Client: One arginine on the target meets two aspartates and an isoleucine of my 77-residue minibinder. The target is a lysozyme inhibitor LprI-like N-terminal domain-containing protein from uncultured Sulfurovum sp.

Target sequence: MKKTITLCLALLLGTSIYALAEGGIECKEDGTQMEMNKCAYDDFLRADRELNHIYQALRRAKRENILYLRNLRKAQKAWLVYRDADLDAQFSCEGGDLRSCFGSMYGLSLNSAKAELTNQRIKILREQLEEANL

Starting binder: MNEELIDELIDLLLDYVDENPSPEAIEAVREIIKSLQEVKESGKKFDRIAEIIEEAKEKGIDPEELQRKFEEAKKEQ

Here is the predicted structure of the unmutated complex.
């Protein structure tokens, strides 16, 4: 069975309980731990939207180069697998008790790391987009 | 809304041609993706997307999920 994974579906397939958590929690930098965790989640969502924006702009700019489009699609799928595996390694927790492993800052730490990896990918693709627009 | 559908259709088409890399399929997919990008830029209606999907089918480009994805998006309109 063929799987089609878009950047939008990647958000909906989130593996973190904080990725699907409470829509009523507000980001407050000086709030409860849950409110501060929301700030990191919002940072990740902003990075994810920017990555998708740049990715789609690249596909538009390179629309006549089917080999590039095929290779970019494969690269992006591989990058998503890499990102999630790297986060799994960073947040390894024997026994699964996240509070024992990482305390109450787990959500903030996870989403901050995810945003950082996403920002690194943005930088790489933005350079290709700038080159394509010359 | 239409932009997200077009992006997903392009994903399916690129995956399809990777699995079916005949020169004819590659050229057909290139033209189909170009047409979808033009619709995305112009903001045209679902009717134009449906026409492009039918053109793809006529050229033998018919990924299993292409029509299903379009029908899902149509119900959300």
């Amino acid at each position: 069975m063929k799987k089609t994974i878009t950047l939008c579906l990647a958000l909906l397939l989130g593996t973190s309980i904080y990725a699907l958590a409470e829509g009523g929690i507000e980001c407050k930098e000086d709030g409860t731990q849950m409110e501060m965790n929301k700030c990191a989640y919002d940072d990740f969502l902003r990075a994810d939207r920017e990555l998708n924006h740049i990715y789609q702009a690249l596909r538009r700019a390179k629309r006549e180069n089917i080999l590039y489009l095929r290779n970019l699609r494969k690269a992006q799928k591989a990058w998503l697998v890499y990102r999630d595996a790297d986060l799994d390694a960073q947040f390894s927790c024997e026994g699964g008790d996240l509070r024992s492993c990482f305390g109450s800052m787990y959500g903030l730490s996870l989403n901050s790391a995810k945003a950082e990896l996403t920002n690194q990918r943005i930088k790489i693709l933005r350079e290709q987009l700038e080159e394509a627009n010359l | 809304m239409n932009e997200e559908l077009i992006d997903e259709l392009i994903d399916l088409l690129l995956d399809y041609v990777d699995e079916n890399p005949s020169p004819e399929a590659i050229e057909a997919v290139r033209e189909i993706i170009k047409s979808l990008q033009e619709v995305k830029e112009s903001g045209k209606k679902f009717d134009r997307i449906a026409e492009i999907i039918e053109e793809a089918k006529e050229k033998g480009i018919d990924p299993e999920e292409l029509q299903r994805k379009f029908e899902e998006a149509k119900k959300e309109q």

Consultant: That is target R59, met by binder D7, I10 and D11. Your first two helices face an arginine-rich surface that also offers nonpolar I66 and L69. Every structure and effect on binding here comes from computation, not experiment.

Client: With the starting binder as the baseline, do L14F and E19D hurt binding?

Consultant: Yes, severely, by prediction. No reliable pose emerges. Binder L14 normally nestles against target L69, R70 and R73, while E19 pairs with target K2. A ring may be too bulky there, though the shorter acid could also contribute.

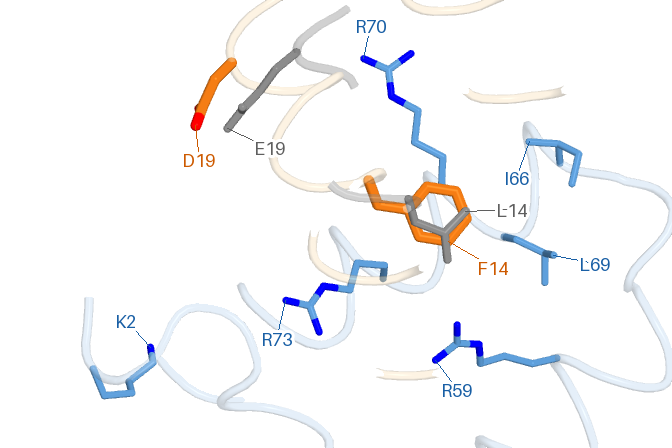
L14F and E19D near target K2, L69, R70 and R73, with old side chains gray, new ones orange and target residues blue. Throughout, dashed lines are the polar contacts of just the one model drawn; some don't hold up in repeat predictions, and the text doesn't count them.

Client: Does the L12F, Q37K variant hold on as well as the baseline?

Consultant: No, it is predicted to hold far less well, with no dependable pose. Binder L12 has no steady contact to lose, but Q37 rests on target R63, whose positive charge might repel a lysine.

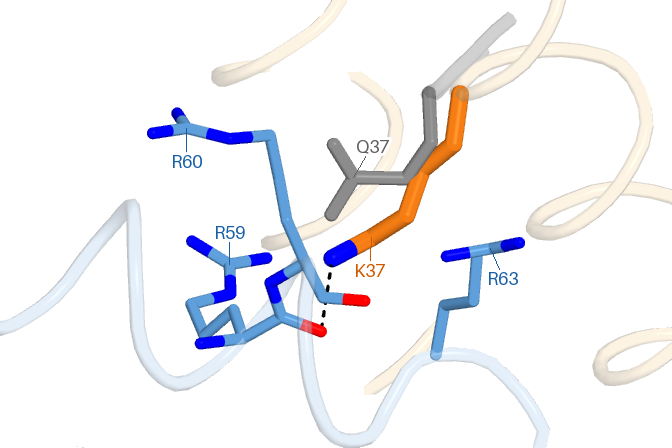
Q37K beside target R59, R60 and R63.

Client: How would you classify K34G with Q37Y: enhancing, neutral or detrimental?

Consultant: Enhancing for predicted affinity, so this becomes the baseline. Glycine gives up the salt bridge to target E64, while tyrosine packs against target R60 as well as R63. Aromatic rings lie well against arginines, which may outweigh the loss, but neither edit is isolated.

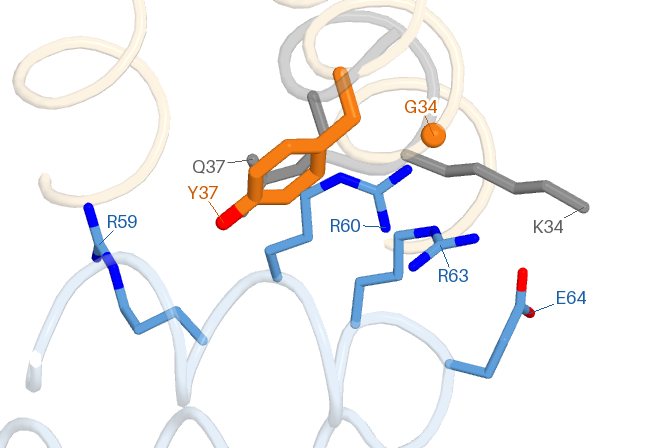
Q37Y and K34G with target R59, R60, R63 and E64.

Client: Do Y37M and F46Y weaken binding?

Consultant: Yes, the prediction is worse. Methionine keeps target R60 and R63 and adds R59 as the pose shifts, while binder position 46 stays out of contact. A flexible chain may be a poorer partner here than a flat ring.

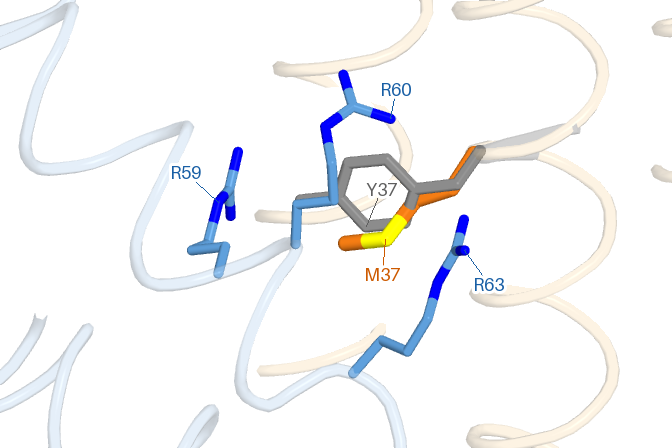
Y37M near target R59, R60 and R63, with the old binder laid onto the new pose.

Client: Is the grip as good with D11K and L14E?

Consultant: No, the predicted grip is far weaker, and the pose is uncertain. Binder D11 bridges target R59 and R73, so lysine would turn attraction into repulsion. Glutamate also puts charge where leucine meets target L69.

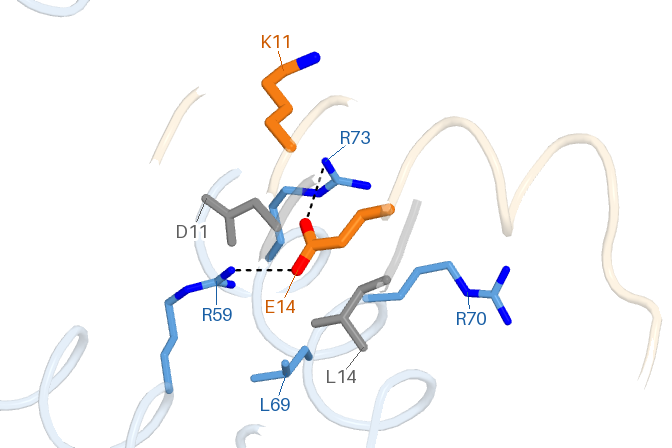
L14E and D11K with target R59, L69, R70 and R73.

Client: Where do D7E and L14N fall?

Consultant: Strongly detrimental in the model, with no convincing pose. Binder D7 touches target Q56 and makes a backbone hydrogen bond with R59. Glutamate lengthens it, while asparagine makes position 14 polar, probably a poor match for target L69.

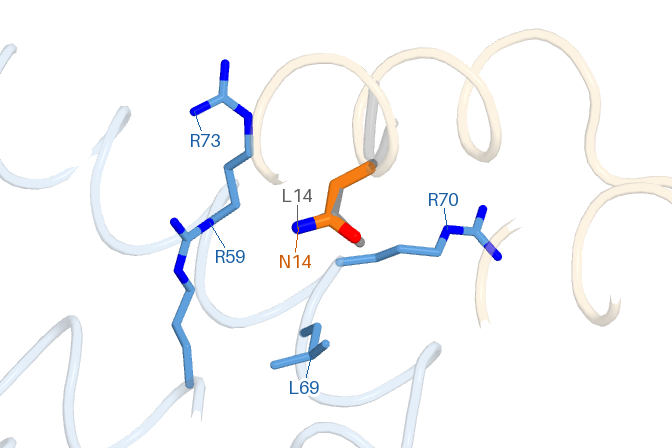
L14N laid onto the earlier pose, near target R59, L69, R70 and R73.

Client: Do I10L and V17T cost any binding?

Consultant: No, predicted binding is essentially unchanged, so the baseline stays. Leucine packs against target R59 as isoleucine does. Threonine, shaped much like valine, keeps the contact with target R70 and adds a hydrogen bond, without evident benefit.

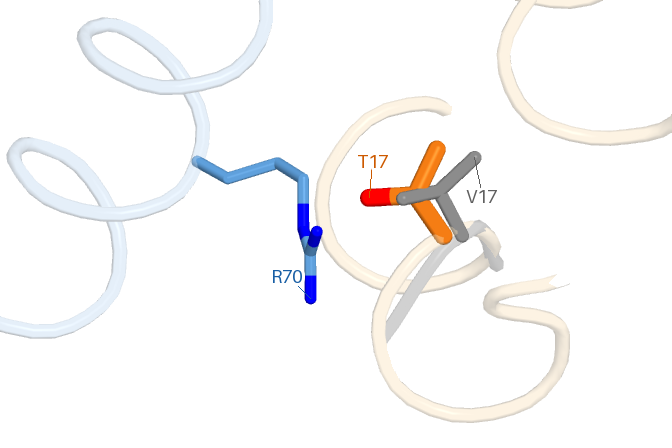
V17T beside target R70, with the old binder laid onto the new pose.

Client: Does the N2D, R30Q variant hold on as well?

Consultant: Yes, about as well, by prediction. Binder position 2 stays out of contact. Glutamine loses the salt bridge to target E64 but still leans on I66 in a shifted pose, suggesting that bridge is dispensable.

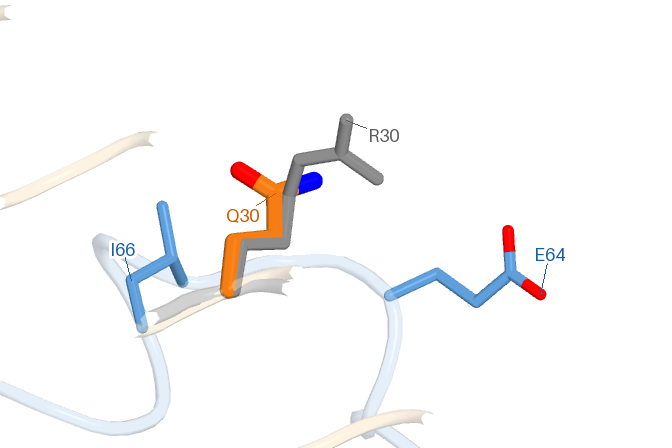
R30Q near target E64 and I66, with the old binder laid onto the new pose.

Client: How do you class D11Q with Y37H?

Consultant: As highly detrimental to computed affinity, with no trustworthy pose. Glutamine lacks the charge that pairs with target R59 and R73, and histidine offers R60 and R63 a smaller ring. Either could matter.

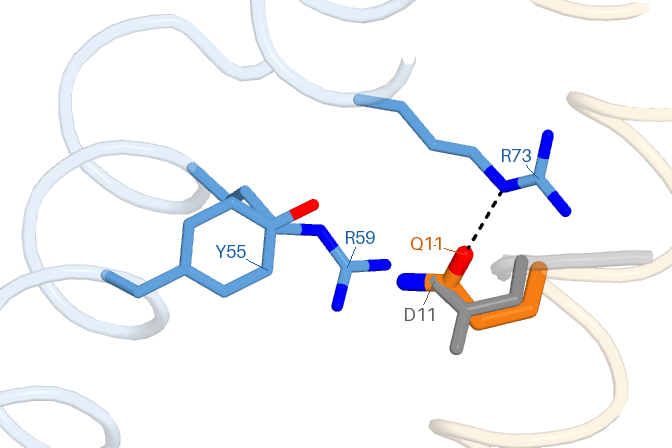
D11Q with target Y55, R59 and R73.

Client: Do L14E and R30F harm binding?

Consultant: Yes, the predicted loss is large, and no clear pose forms. Phenylalanine replaces an arginine lying against target E64 and I66. Glutamate again removes the leucine from target L69 and R73, making it the recurring suspect.

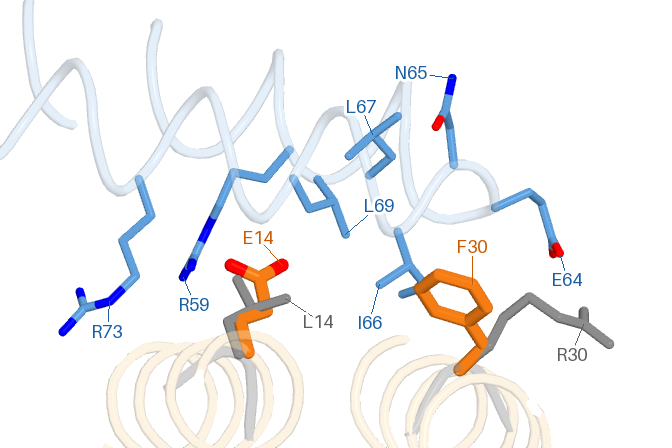
L14E and R30F laid onto the earlier pose, near target E64, I66, L69 and R73.

Client: Does the I10V, L14Y variant keep its hold?

Consultant: No, its modelled hold is far poorer, without a credible pose. Valine offers target R59 less surface, and tyrosine, like phenylalanine, may crowd the space by target L69 and R73.

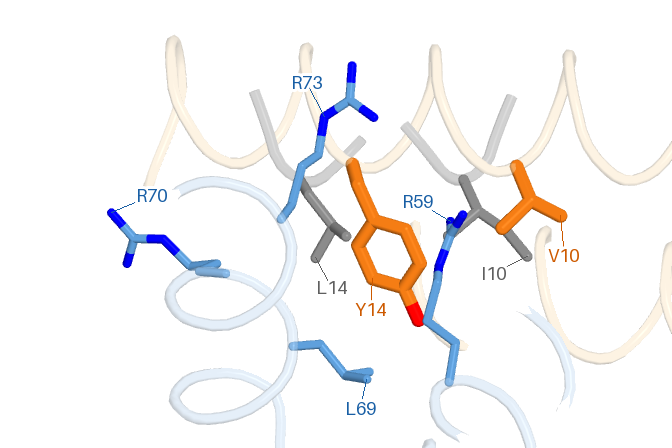
L14Y and I10V with target R59, L69, R70 and R73.

Client: What is the verdict on I26Q with I33K?

Consultant: Heavily detrimental, by prediction. Binder position 26 goes from packing on target I66 to grazing it. Position 33, previously in faint contact, now hydrogen-bonds to the target R63 backbone and packs against L69, while binder R30 loses its E64 bridge and I66 contact. Uncovering nonpolar I66 probably costs more than the new bond returns.

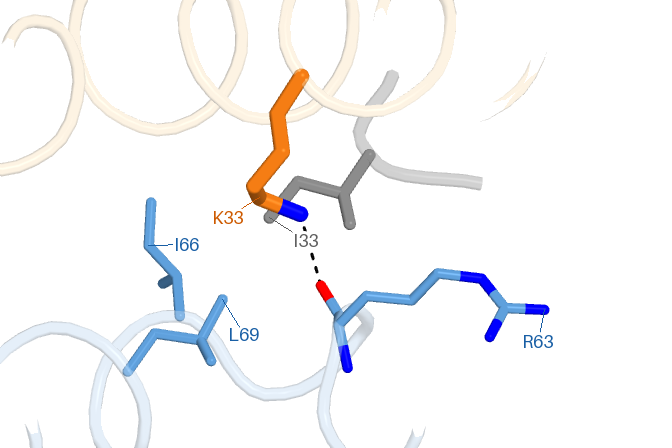
I33K with target R63, I66 and L69.

Client: Do P21I and E41K impair binding?

Consultant: No, computed binding stays about level. Either residue at binder position 21 only brushes target R70. Lysine forfeits the salt bridge to target R60, but new packing on target I66 and L67 may compensate.

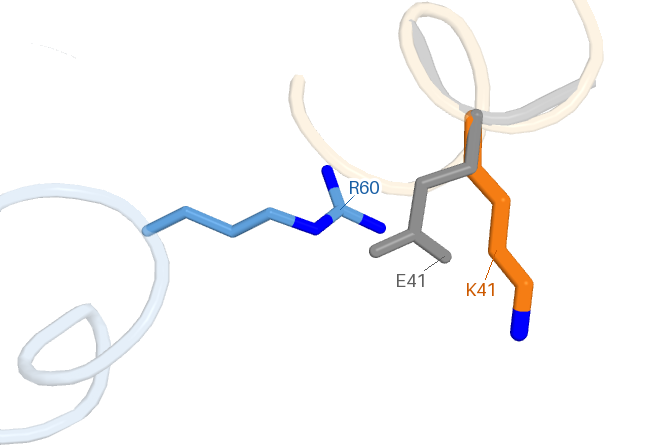
E41K beside target R60, with the old binder laid onto the new pose.

Client: Does the R30L, Y37L variant hold as firmly?

Consultant: Yes, the prediction is much the same. L30 packs against target E64 and I66 without a salt bridge, and L37 keeps only target R63. Gains along the first helix, including D15 pairing with target K77, may offset the missing ring.

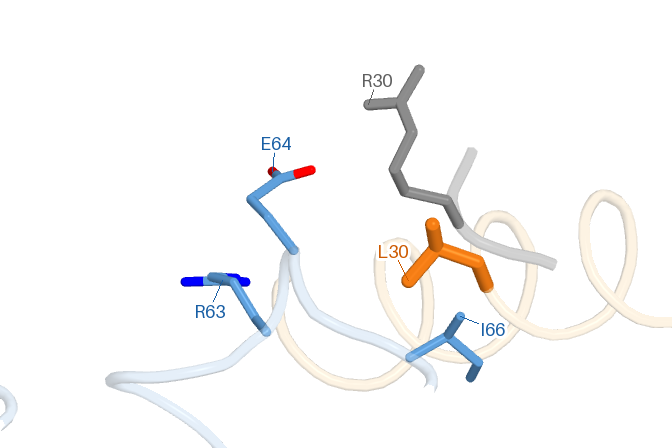
R30L with target R63, E64 and I66.

Client: Which category fits R30V with Y37D?

Consultant: Detrimental, with a large predicted drop. Valine retains only target I66. Aspartate abandons target R60 and R63 to pair with R59, and binder D7 and D11 lose their bonds to R59 as the pose moves. The new acid may be competing with them.

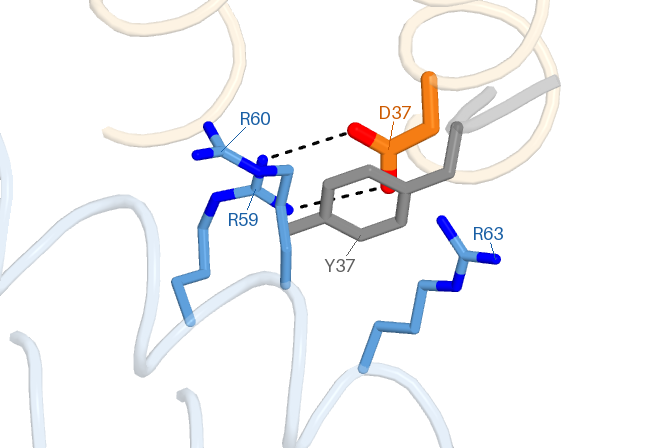
Y37D with target R59, R60 and R63.

Client: Does binding suffer with I10T and L14V?

Consultant: Yes, it is predicted to weaken. Threonine hardly reaches target R59. Valine keeps target L69 but trades R73 for I66 and R70, and the shifted binder loses its D7 contacts. Shorter side chains seem to seat the helix differently.

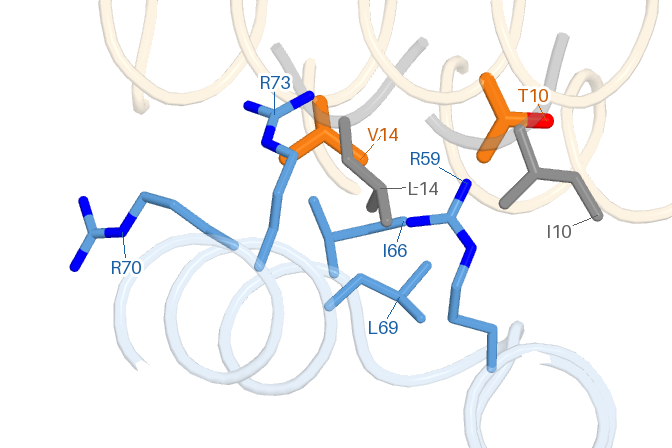
L14V and I10T with target R59, I66, L69, R70 and R73.

Client: Does the D7S, E41D variant hold on as well?

Consultant: Yes, and the prediction is even better, making it the new baseline. Serine keeps the backbone bond with target R59 and adds hydrogen bonds to Q56 and R59. D41 lets go of target R60, whose backbone now bonds with binder Y37. The small hydroxyl plausibly helps, though the edits share the credit.

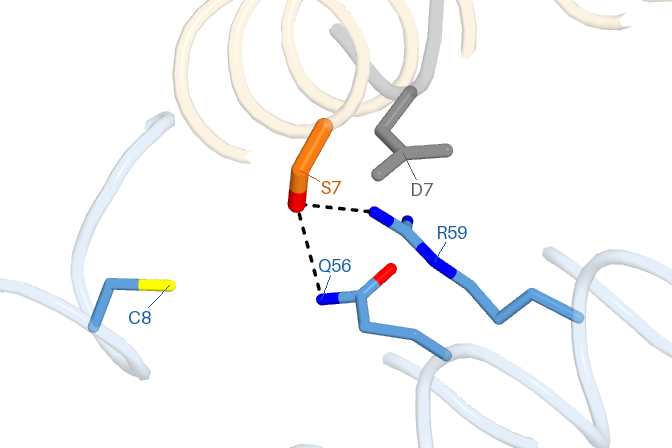
D7S with target C8, Q56 and R59.

Client: How do I10S and L14I rate?

Consultant: Detrimental to expected affinity. Serine scarcely meets target R59, and isoleucine trades target R73 for I66 and R70. The pose slides, taking binder I26 and R30 off I66. Staying nonpolar at 14 apparently cannot make up for the changes in shape.

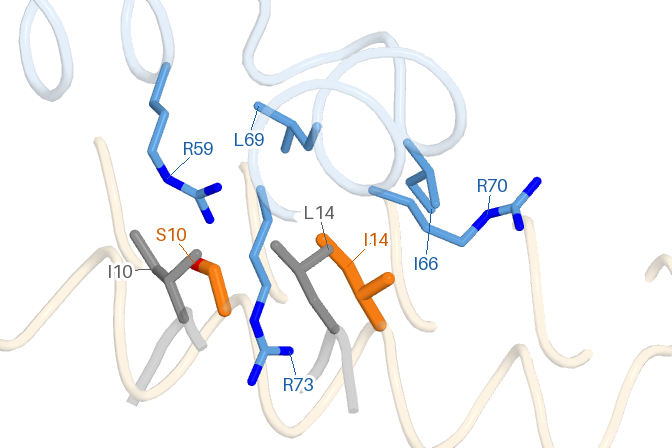
L14I and I10S with target R59, I66, L69, R70 and R73.

Client: Do L12S and R30H hurt binding?

Consultant: No, predicted binding barely moves. Serine drops the contact L12 now makes with target T4. Histidine keeps target E64 and I66 and bonds to the R63 backbone, while binder Y37 loses its R60 hydrogen bond in the shifted pose. These exchanges seem to cancel.

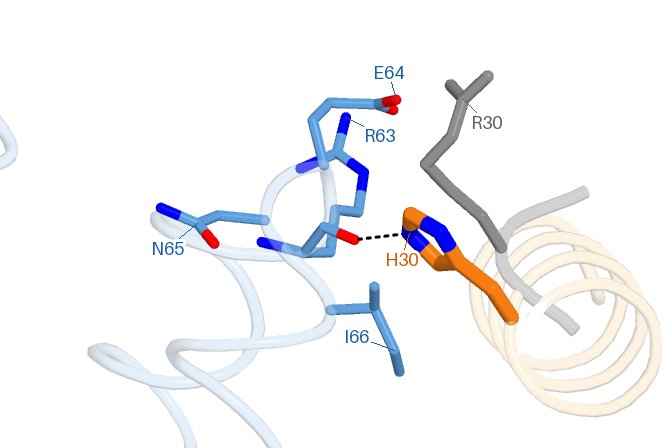
R30H with target R63, E64, N65 and I66.

Client: Which design is best overall?

Consultant: The baseline carrying D7S, K34G, Q37Y and E41D. It is predicted to bind far better than the start, with a confidently modelled interface.

Final binder: MNEELISELIDLLLDYVDENPSPEAIEAVREIIGSLYEVKDSGKKFDRIAEIIEEAKEKGIDPEELQRKFEEAKKEQ

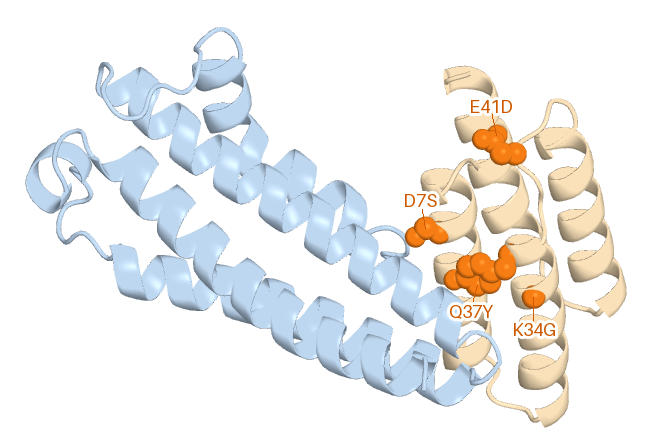
The final complex, with the target pale blue, the binder pale orange and side chains that differ from the start as orange spheres.

Client: So what does this target want?

Consultant: Since the edits come in pairs, each preference is an inference. On the binder's first helix, the predictions favor leucine at 14 against target L69 and R73, an acid at 11 between R59 and R73, isoleucine or leucine at 10, and a small hydrogen-bonding serine at 7. Binder D15 and D18 pair with target R73 and R70 but are never varied.

On the second helix, they favor nonpolar I26 on target I66 and tyrosine at 37 against R60 and R63, with leucine a possible alternative. Position 30 accepts arginine, glutamine, leucine or histidine, and the salt bridges from 30, 34 and 41 look expendable. The predictions argue against rings, polar groups or branching near the backbone at 14, small side chains at 10, losing the acid at 11, charge at 37, and polar replacements for the isoleucine pair at 26 and 33.